A tryptophan in a loop marked one end of the binding site on the target, a DUF7674 domain-containing protein from Bacillales. From that large, flat side chain, the site ran past a histidine near the start of a helix to a patch of valine, leucine and tyrosine.

Target sequence: MMNLIYKNIVQEMLKIIPQLLPFYEKELEDLWIKEGEIPPHVAFGNILNPFLMNQLQKQQLTIEDEQLLVRIFIFLENMALSNDVEIRNVVCVTVMARIGDDINVLKNALKYVGNETRRLSREVETLYGRKVNLNILQ

Starting minibinder, 65 residues: MERERERREREIEALKLIIKALSEFIEYIFSNQPGGGSPDTVYLWELYMQIAELLKQRIRRLEEE

The two are predicted to dock like this:
Amino acid sequence: MMNLIYKNIVQEMLKIIPQLLPFYEKELEDLWIKEGEIPPHVAFGNILNPFLMNQLQKQQLTIEDEQLLVRIFIFLENMALSNDVEIRNVVCVTVMARIGDDINVLKNALKYVGNETRRLSREVETLYGRKVNLNILQ
Amino acid sequence: MERERERREREIEALKLIIKALSEFIEYIFSNQPGGGSPDTVYLWELYMQIAELLKQRIRRLEEE
Repeated sequence: MMNLIYKNIVQEMLKIIPQLLPFYEKELEDLWIKEGEIPPHVAFGNILNPFLMNQLQKQQLTIEDEQLLVRIFIFLENMALSNDVEIRNVVCVTVMARIGDDINVLKNALKYVGNETRRLSREVETLYGRKVNLNILQ
Repeated sequence: MERERERREREIEALKLIIKALSEFIEYIFSNQPGGGSPDTVYLWELYMQIAELLKQRIRRLEEE
């Protein structure tokens, strides 16, 4: 189990998913950040989430696509298992909240989500009152 | 001419400041539970993305002039 640190979580995301680096660099330009990092909720929300939503909407996944999704959701499960509430909140209110915006994407994600990630998804769906989503998360 | 270029450049800089301020606000809101995960903020991320995209589109149009 990884010992994740909140201030490094964006660096860890980029390490695990190097395909995100061009999107991260574009976001740095869009936010006019010359030094420093994009903060965690903006980084996961603007960079990981669109990538993840696109992958989860594909009708046909290659073996490589599925392996990437497995790796991403293992990383998210490690975050969800963190004893740091700030790390768990990124999974809950930023990643899984966005996946829950589209019930078909949420259904597709269920193949990959770990137990703790699923629990956090139920938590945010309860907070948002999305009862149909809660039904499929049982 | 030169006055028009300067006015466009000032508008572009103002739009960039707004986008940056929005991203800082969004990070603040979602970092502070329960505010980021309450019923009142259920659509806040979508709204932020729409506003940011419109402002970016305005910047692009001004840069093309």

The binder laid two helices across this surface. Its K16, I19 and I59 gathered around the tryptophan, target W32, while its E27 and F30 met the histidine, target H41. Along the binder's second helix, V42, W45 and Y48 reached target Y128, G45 and N46, respectively. All structures and outcomes described here were computed, and none was tested in the laboratory. Each mutant was made from the running best and compared with it.

## Mutant 1: K20Y, E27Y, V42L

Binder K20 had grazed target L31, and binder V42 had rested on target Y128. Binder E27 had lain against target P39, P40 and H41, forming hydrogen bonds to the backbone of target H41 and V42. With K20Y, E27Y and V42L, predicted affinity fell sharply, and the binder could not be placed reliably. Losing the carboxylate at 27 was a plausible cause, although the three changes were not separated.

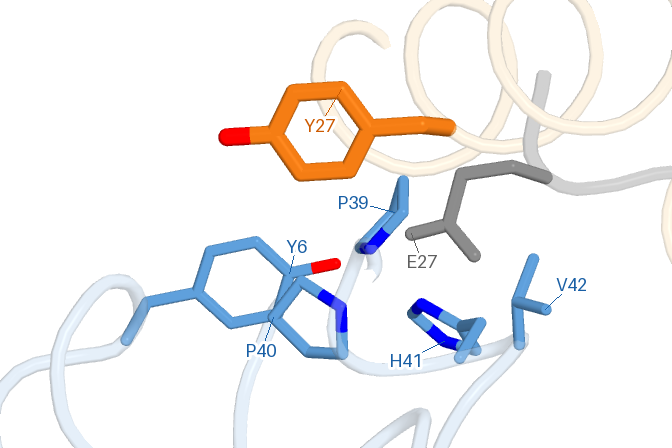
Binder change E27Y beside target Y6, P39, P40, H41 and V42, with the old side chain gray, the new one orange and target residues blue. These views use one predicted model apiece and draw its polar contacts as dashes; the text goes by what most predictions agree on, which may be fewer bonds.

## Mutant 2: T41I, W45S, Y48L

In the binder's second helix, T41 had brushed target Y128, W45 had covered target G45 and R98, and Y48 had hydrogen-bonded to target N46. Together, T41I, W45S and Y48L were predicted to destabilize the complex greatly. No dependable arrangement emerged, perhaps because removing two aromatic rings stripped away much of the helix's contact surface.

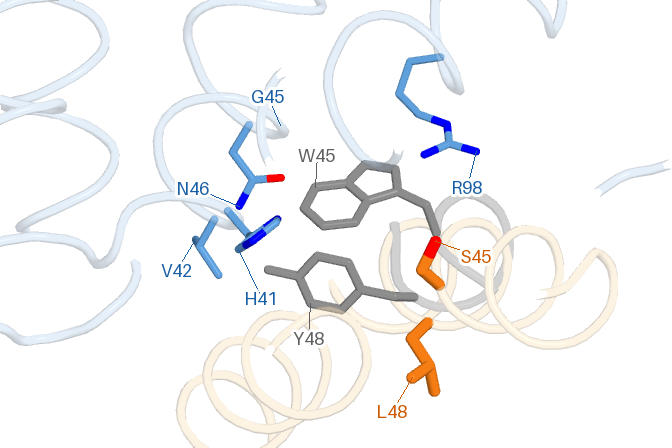
Binder changes W45S and Y48L, overlaid on the earlier pose, with target H41, V42, G45, N46 and R98.

## Mutant 3: E27D, Q33P, L55I

E27D shortened the binder's acid beside target H41, Q33P replaced a loop residue touching target N89, and L55I altered a position with no steady partner on the target. The combination was expected to hurt badly. The binder's position became uncertain, leaving no contacts to show which change was responsible.

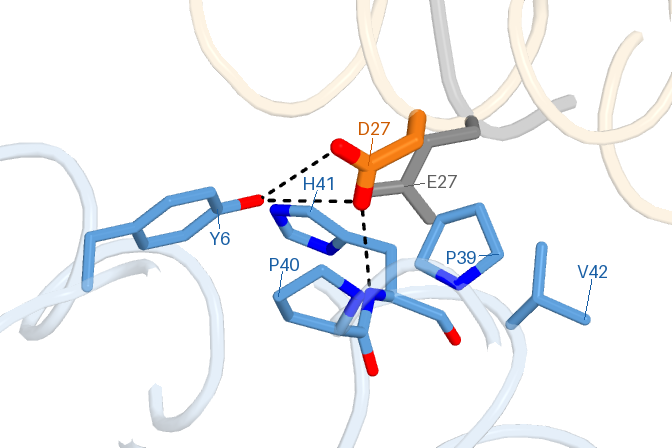
Binder change E27D near target Y6, P39, P40, H41 and V42.

## Mutant 4: Y48E, K56R, I59V

Binder Y48 had bonded to target N46, binder K56 had formed a salt bridge with target D30, and binder I59 had leaned on target W32. The set Y48E, K56R and I59V was predicted to be strongly deleterious, and no trustworthy binding mode remained. Since K56R kept a positive charge and I59V a branched hydrocarbon, suspicion fell mainly on the more drastic Y48E.

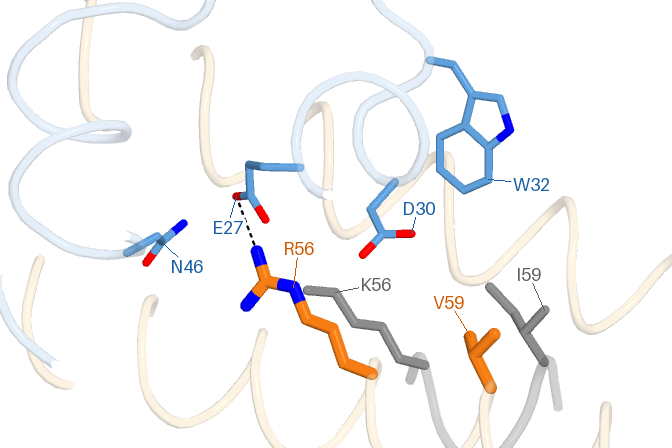
Binder changes K56R and I59V with target E27, D30, W32 and N46.

## Mutant 5: V42Q

V42Q put a polar amide where the binder's valine had touched target Y128. Predicted affinity fell. The glutamine kept that contact and added a hydrogen bond to the tyrosine, but binder W45 exchanged target R98 for H41, and binder E46 came near the like charge of target D101. These rearrangements may have cost more than the new bond returned.

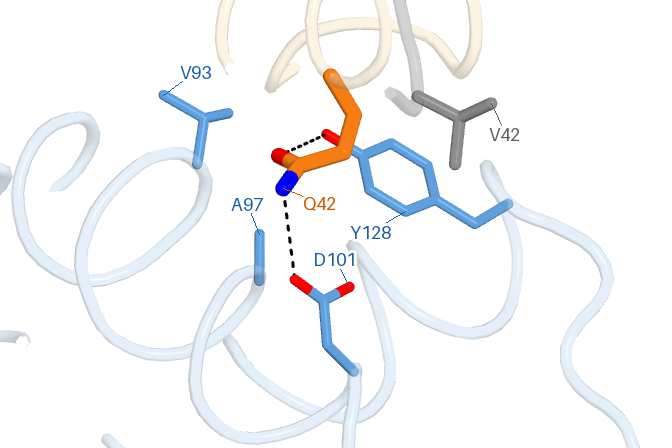
Binder change V42Q among target V93, A97, D101 and Y128.

## Mutant 6: Y48G

Y48G removed the binder side chain that had hydrogen-bonded to target N46. This change alone was predicted to destabilize the complex severely, and the binder no longer had a clear placement. Glycine offers no packing surface and favors helices poorly, so the damage probably went beyond the missing bond.

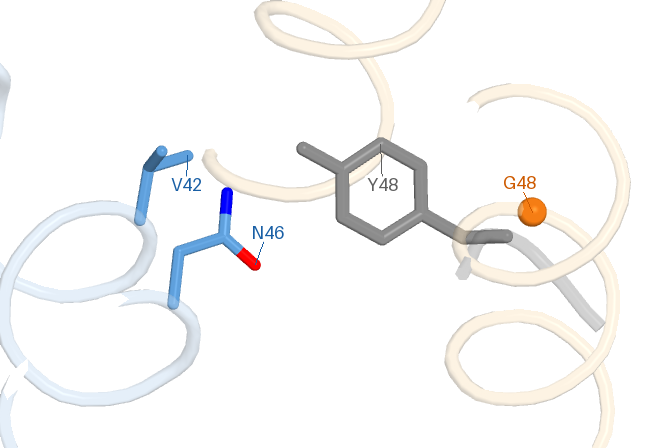
Binder change Y48G, overlaid on the earlier pose, beside target V42 and N46.

## Mutant 7: I19Q, S23N, G37L

Binder I19 had contacted target W32. Binder S23 had only skimmed target L31 and V42, as binder G37 had target V93, L127 and Y128. Making I19Q, S23N and G37L was expected to hurt. The binder shifted: its Q19 met target L31, its N23 met target V42, and its L37 settled against target C92, V93 and L127. Those gains apparently did not repay the loss of position 19's contact with the tryptophan and of binder K56's salt bridge to target D30.

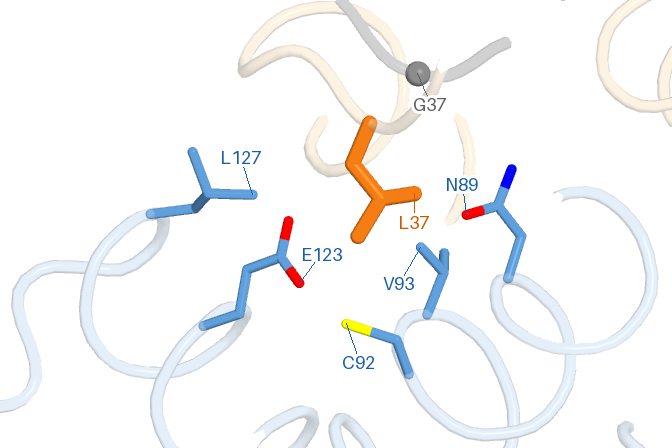
Binder change G37L, with the old binder overlaid on the new pose, near target N89, C92, V93, E123 and L127.

## Mutant 8: K56E

K56E reversed the charge of the binder lysine paired with target D30. Predicted affinity fell steeply, and the complex could not be modelled with confidence. Target E27 and D30 made this neighborhood acidic, so a glutamate was probably repelled where lysine had been attracted.

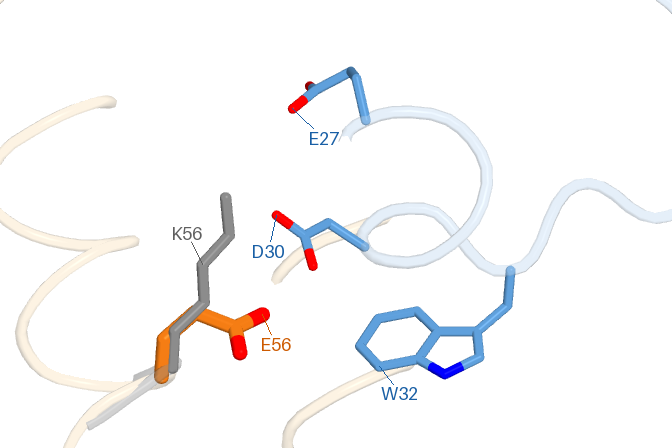
Binder change K56E, overlaid on the earlier pose, with target E27, D30 and W32.

## Mutant 9: E27S, P39V, K56H

Binder E27 had bonded to the target backbone, binder P39 had lightly touched target L127, and binder K56 had paired with target D30. E27S, P39V and K56H were jointly predicted to be highly deleterious, leaving the binding geometry unresolved. Serine is short and neutral, and histidine is mostly uncharged at neutral pH, so two charged anchors may have disappeared at once.

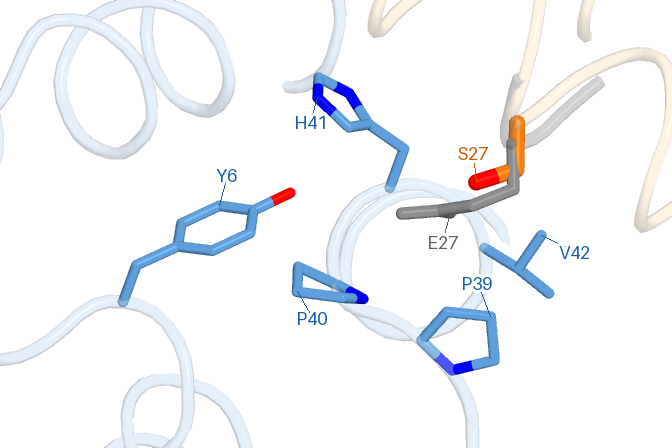
Binder change E27S, overlaid on the earlier pose, near target Y6, P39, P40, H41 and V42.

## Mutant 10: E27L, F30T, G37F

Binder E27 and F30 had both held target H41, with the phenylalanine also reaching target V93, which binder G37 had just brushed. E27L, F30T and G37F were expected to hurt greatly, and no reliable interface was found. Leucine's side chain cannot accept hydrogen bonds and threonine cannot fill a ring's space, which suggested a weakened grip around the histidine.

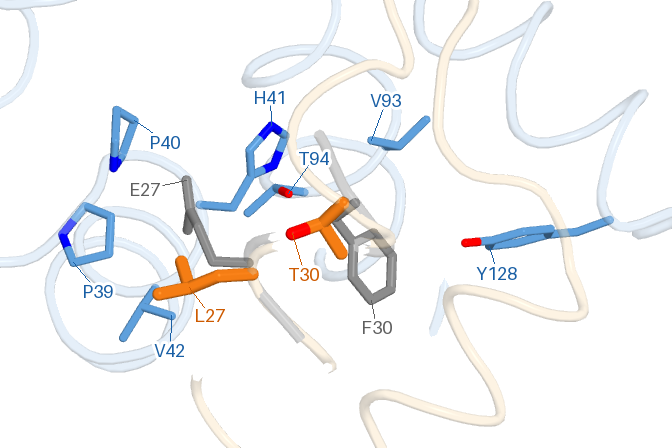
Binder changes E27L and F30T, overlaid on the earlier pose, with target residues including P39, H41, V42 and V93.

## Mutant 11: S31R, M49T, I59V

Binder S31 had made glancing contact with target Y6 and H41, as had binder M49 with target N46, while binder I59 had rested on target W32. With S31R, M49T and I59V, predicted affinity rose, and this mutant became the running best.

Binder R31 lay against target Y6 and formed a salt bridge with target E86, whereas binder T49 and V59 behaved much like their predecessors. Binder E27 gained a hydrogen bond to target Y6 and binder W45 reached target H41, though binder K56 lost its bridge to target D30. Arginine's reach and charge offered the likeliest explanation, but S31R was never tried alone.

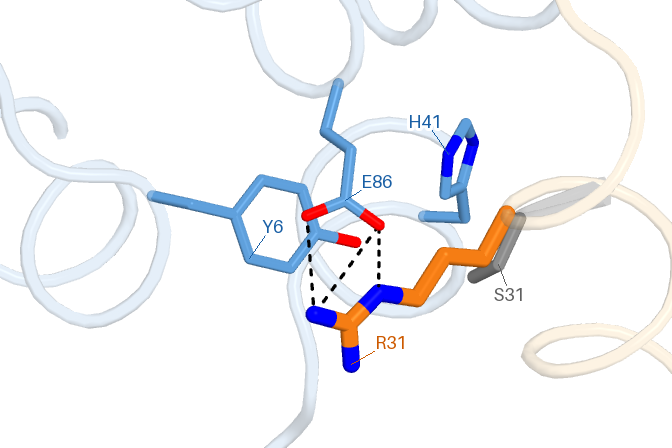
Binder change S31R beside target Y6, H41 and E86.

## Mutant 12: T41P, W45M, R60L

Binder T41 had grazed target Y128, binder W45 had spanned target H41, G45 and R98, and binder R60 had sat near the like charge of target K26. T41P, W45M and R60L were predicted to destabilize the complex greatly.

Binder P41 now pressed against target Y128, but binder M45 touched only target G45. Binder Y48 lost its bond to target N46, and binder K56 lost a salt bridge it had been making with target E27. Methionine was probably too narrow to replace the indole ring, and the proline may also have disturbed the helix.

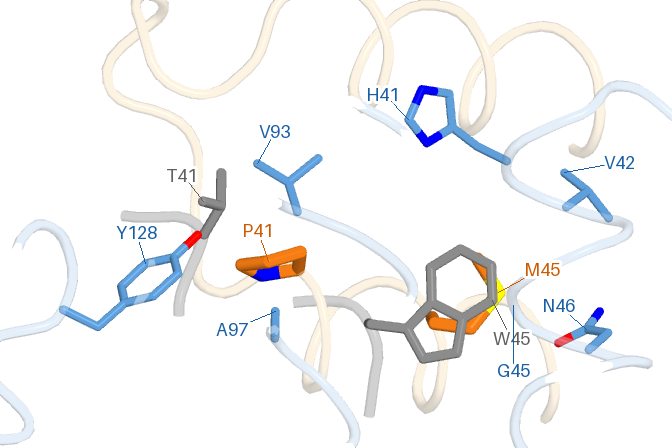
Binder changes W45M and T41P with target residues including H41, G45, N46 and Y128.

## Mutant 13: S23M, E27D, Q33P

Binder S23 had scarcely reached target L31 and V42, and binder Q33 now only brushed target N89. Binder E27 had bonded to target Y6 and the backbone of target H41 and V42. S23M, E27D and Q33P were predicted to be beneficial, and all three were carried forward.

Binder M23 nestled among target L31, P39 and V42, and binder P33 met target V93. Binder D27 kept the bonds to target Y6 and H41. Binder N32 gained a hydrogen bond to target E86, while binder Y48 lost its own to target N46. E27D and Q33P had also appeared in mutant 3, so their effect evidently depended on context. Methionine's nonpolar packing, the changes inherited from mutant 11 or the absence of L55I could each have made the difference.

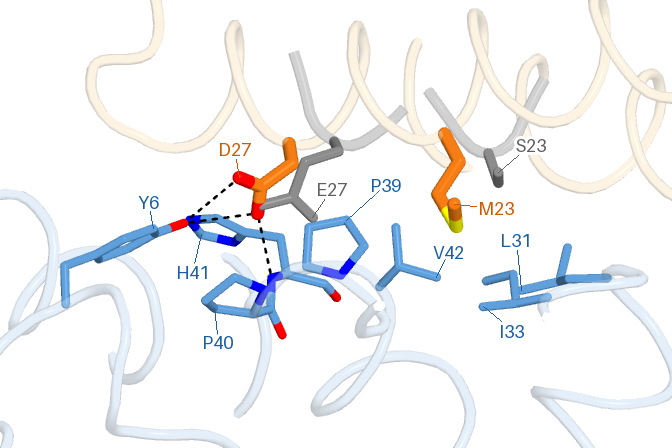
Binder changes E27D and S23M with target residues including Y6, L31, P39, H41 and V42.

## Mutant 14: I19R, V42I, K56T

Binder I19 had touched target W32, binder V42 target Y128, and binder K56 both target L31 and W32. After I19R, V42I and K56T, predicted affinity fell sharply. Binder R19 lay against target L31 and W32, binder I42 stayed on the tyrosine, and binder T56 retained only the tryptophan. Binder R60 even gained a salt bridge to target D30. Losing lysine's length and charge may have mattered, but the contacts did not explain so large a fall.

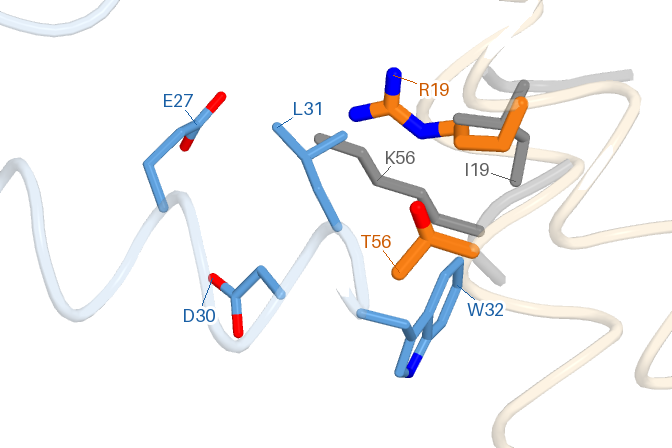
Binder changes K56T and I19R near target E27, D30, L31 and W32.

## Mutant 15: V42K, Y43E, K56A

V42K placed a charge at the binder's contact with target Y128, Y43E altered a residue without a steady target contact, and K56A trimmed the side chain lying along target L31 and W32. The mutant was expected to hurt severely, and its placement was uncertain. Packing may have weakened at both ends of the second helix.

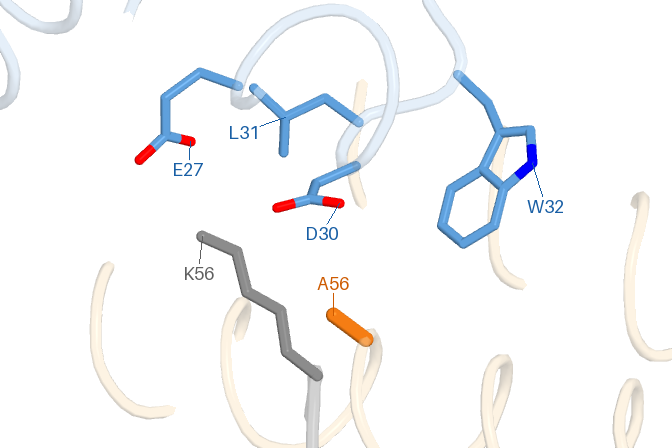
Binder change K56A with target E27, D30, L31 and W32.

## Mutant 16: T49N

T49N replaced a binder threonine that had no lasting contact with the target in the running best. The change was predicted to stabilize the complex and was kept. Binder N49 formed a hydrogen bond with target N46, the former partner of binder Y48. An amide reaches farther than threonine's hydroxyl, and with no other change involved, this bond was the probable source of the gain.

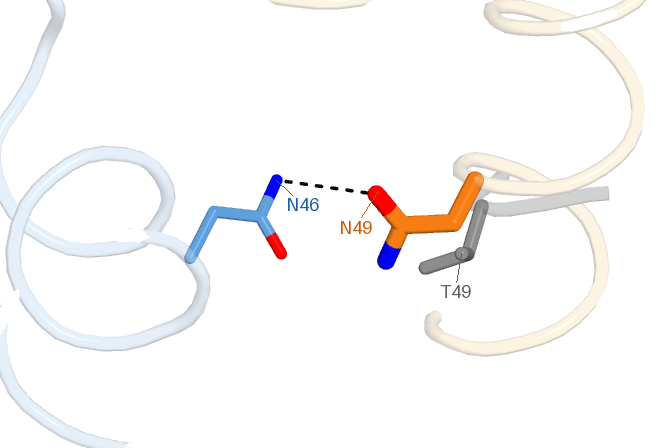
Binder change T49N beside target N46.

## Mutant 17: G36F, D40T, T41P

Binder G36 had skimmed target V93 and L127, binder D40 had lacked a steady target partner, and binder T41 had grazed target Y128. G36F, D40T and T41P were predicted to be strongly deleterious. Binder F36 reached target L127, but binder N32 lost its bond to target E86 and binder P33 left target V93. The loop seemed to have been pulled out of its favorable shape.

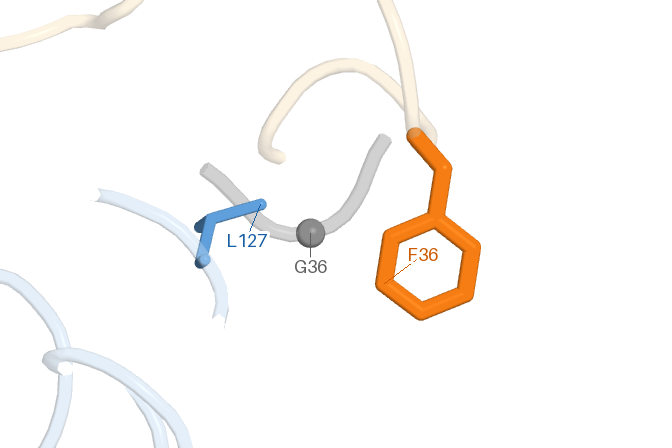
Binder change G36F, with the old binder overlaid on the new pose, beside target L127.

## Mutant 18: G36F

G36F alone replaced the binder's loop glycine near target V93 and L127. Predicted affinity fell, even though the new ring lay against both residues. The contacts did not account for this, but the loop may have needed glycine's backbone freedom. The larger fall in mutant 17 suggested that D40T, T41P or both had added a further cost.

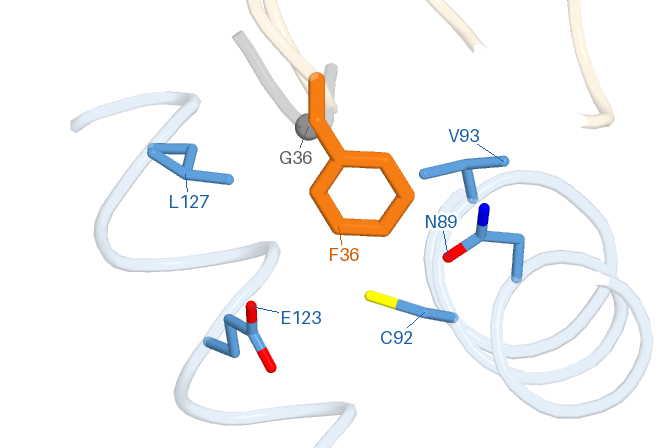
Binder change G36F among target N89, C92, V93, E123 and L127.

## What the predictions favored

Mutant 16 was the best design overall, carrying S23M, E27D, S31R, Q33P, M49N and I59V. Its predicted affinity was far above that of the start, and its interface was modelled with confidence.

Final sequence: MERERERREREIEALKLIIKALMEFIDYIFRNPPGGGSPDTVYLWELYNQIAELLKQRVRRLEEE

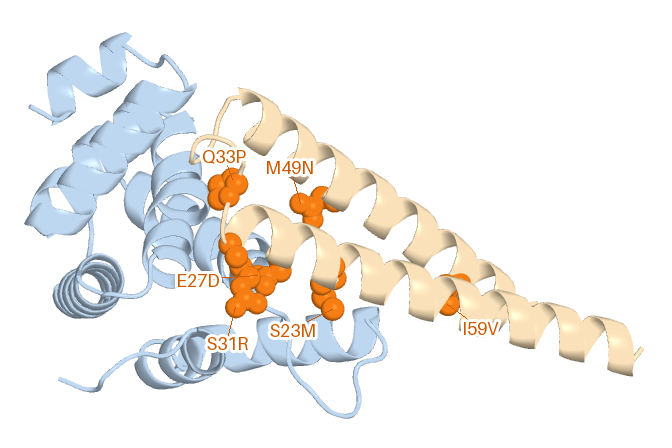
The whole final complex, with the target pale blue, the binder pale orange and side chains that differ from the start shown as orange spheres.

Around target H41 and Y6, the predictions favored a carboxylate at binder position 27, with phenylalanine retained at 30. They also favored a long nonpolar side chain at 23 against target L31, P39 and V42, arginine at 31 for target E86, and proline at 33 on target V93, although each arrived with other changes.

On the binder's second helix, the preferred pattern was valine at 42 against target Y128, broad aromatic rings at 45 and 48, and an amide at 49 for target N46. Target W32 was best surrounded by binder K16, I19, V59 and K56, the last also pairing with target E27.

The clearest things to avoid, each predicted to hurt on its own, were an acid at binder position 56, glycine at 48, glutamine at 42 and a bulky ring at 36. Mutants that removed the acid at 27, the tryptophan at 45 or the lysine at 56 were always predicted to bind far more weakly, and added contacts did not by themselves ensure a gain.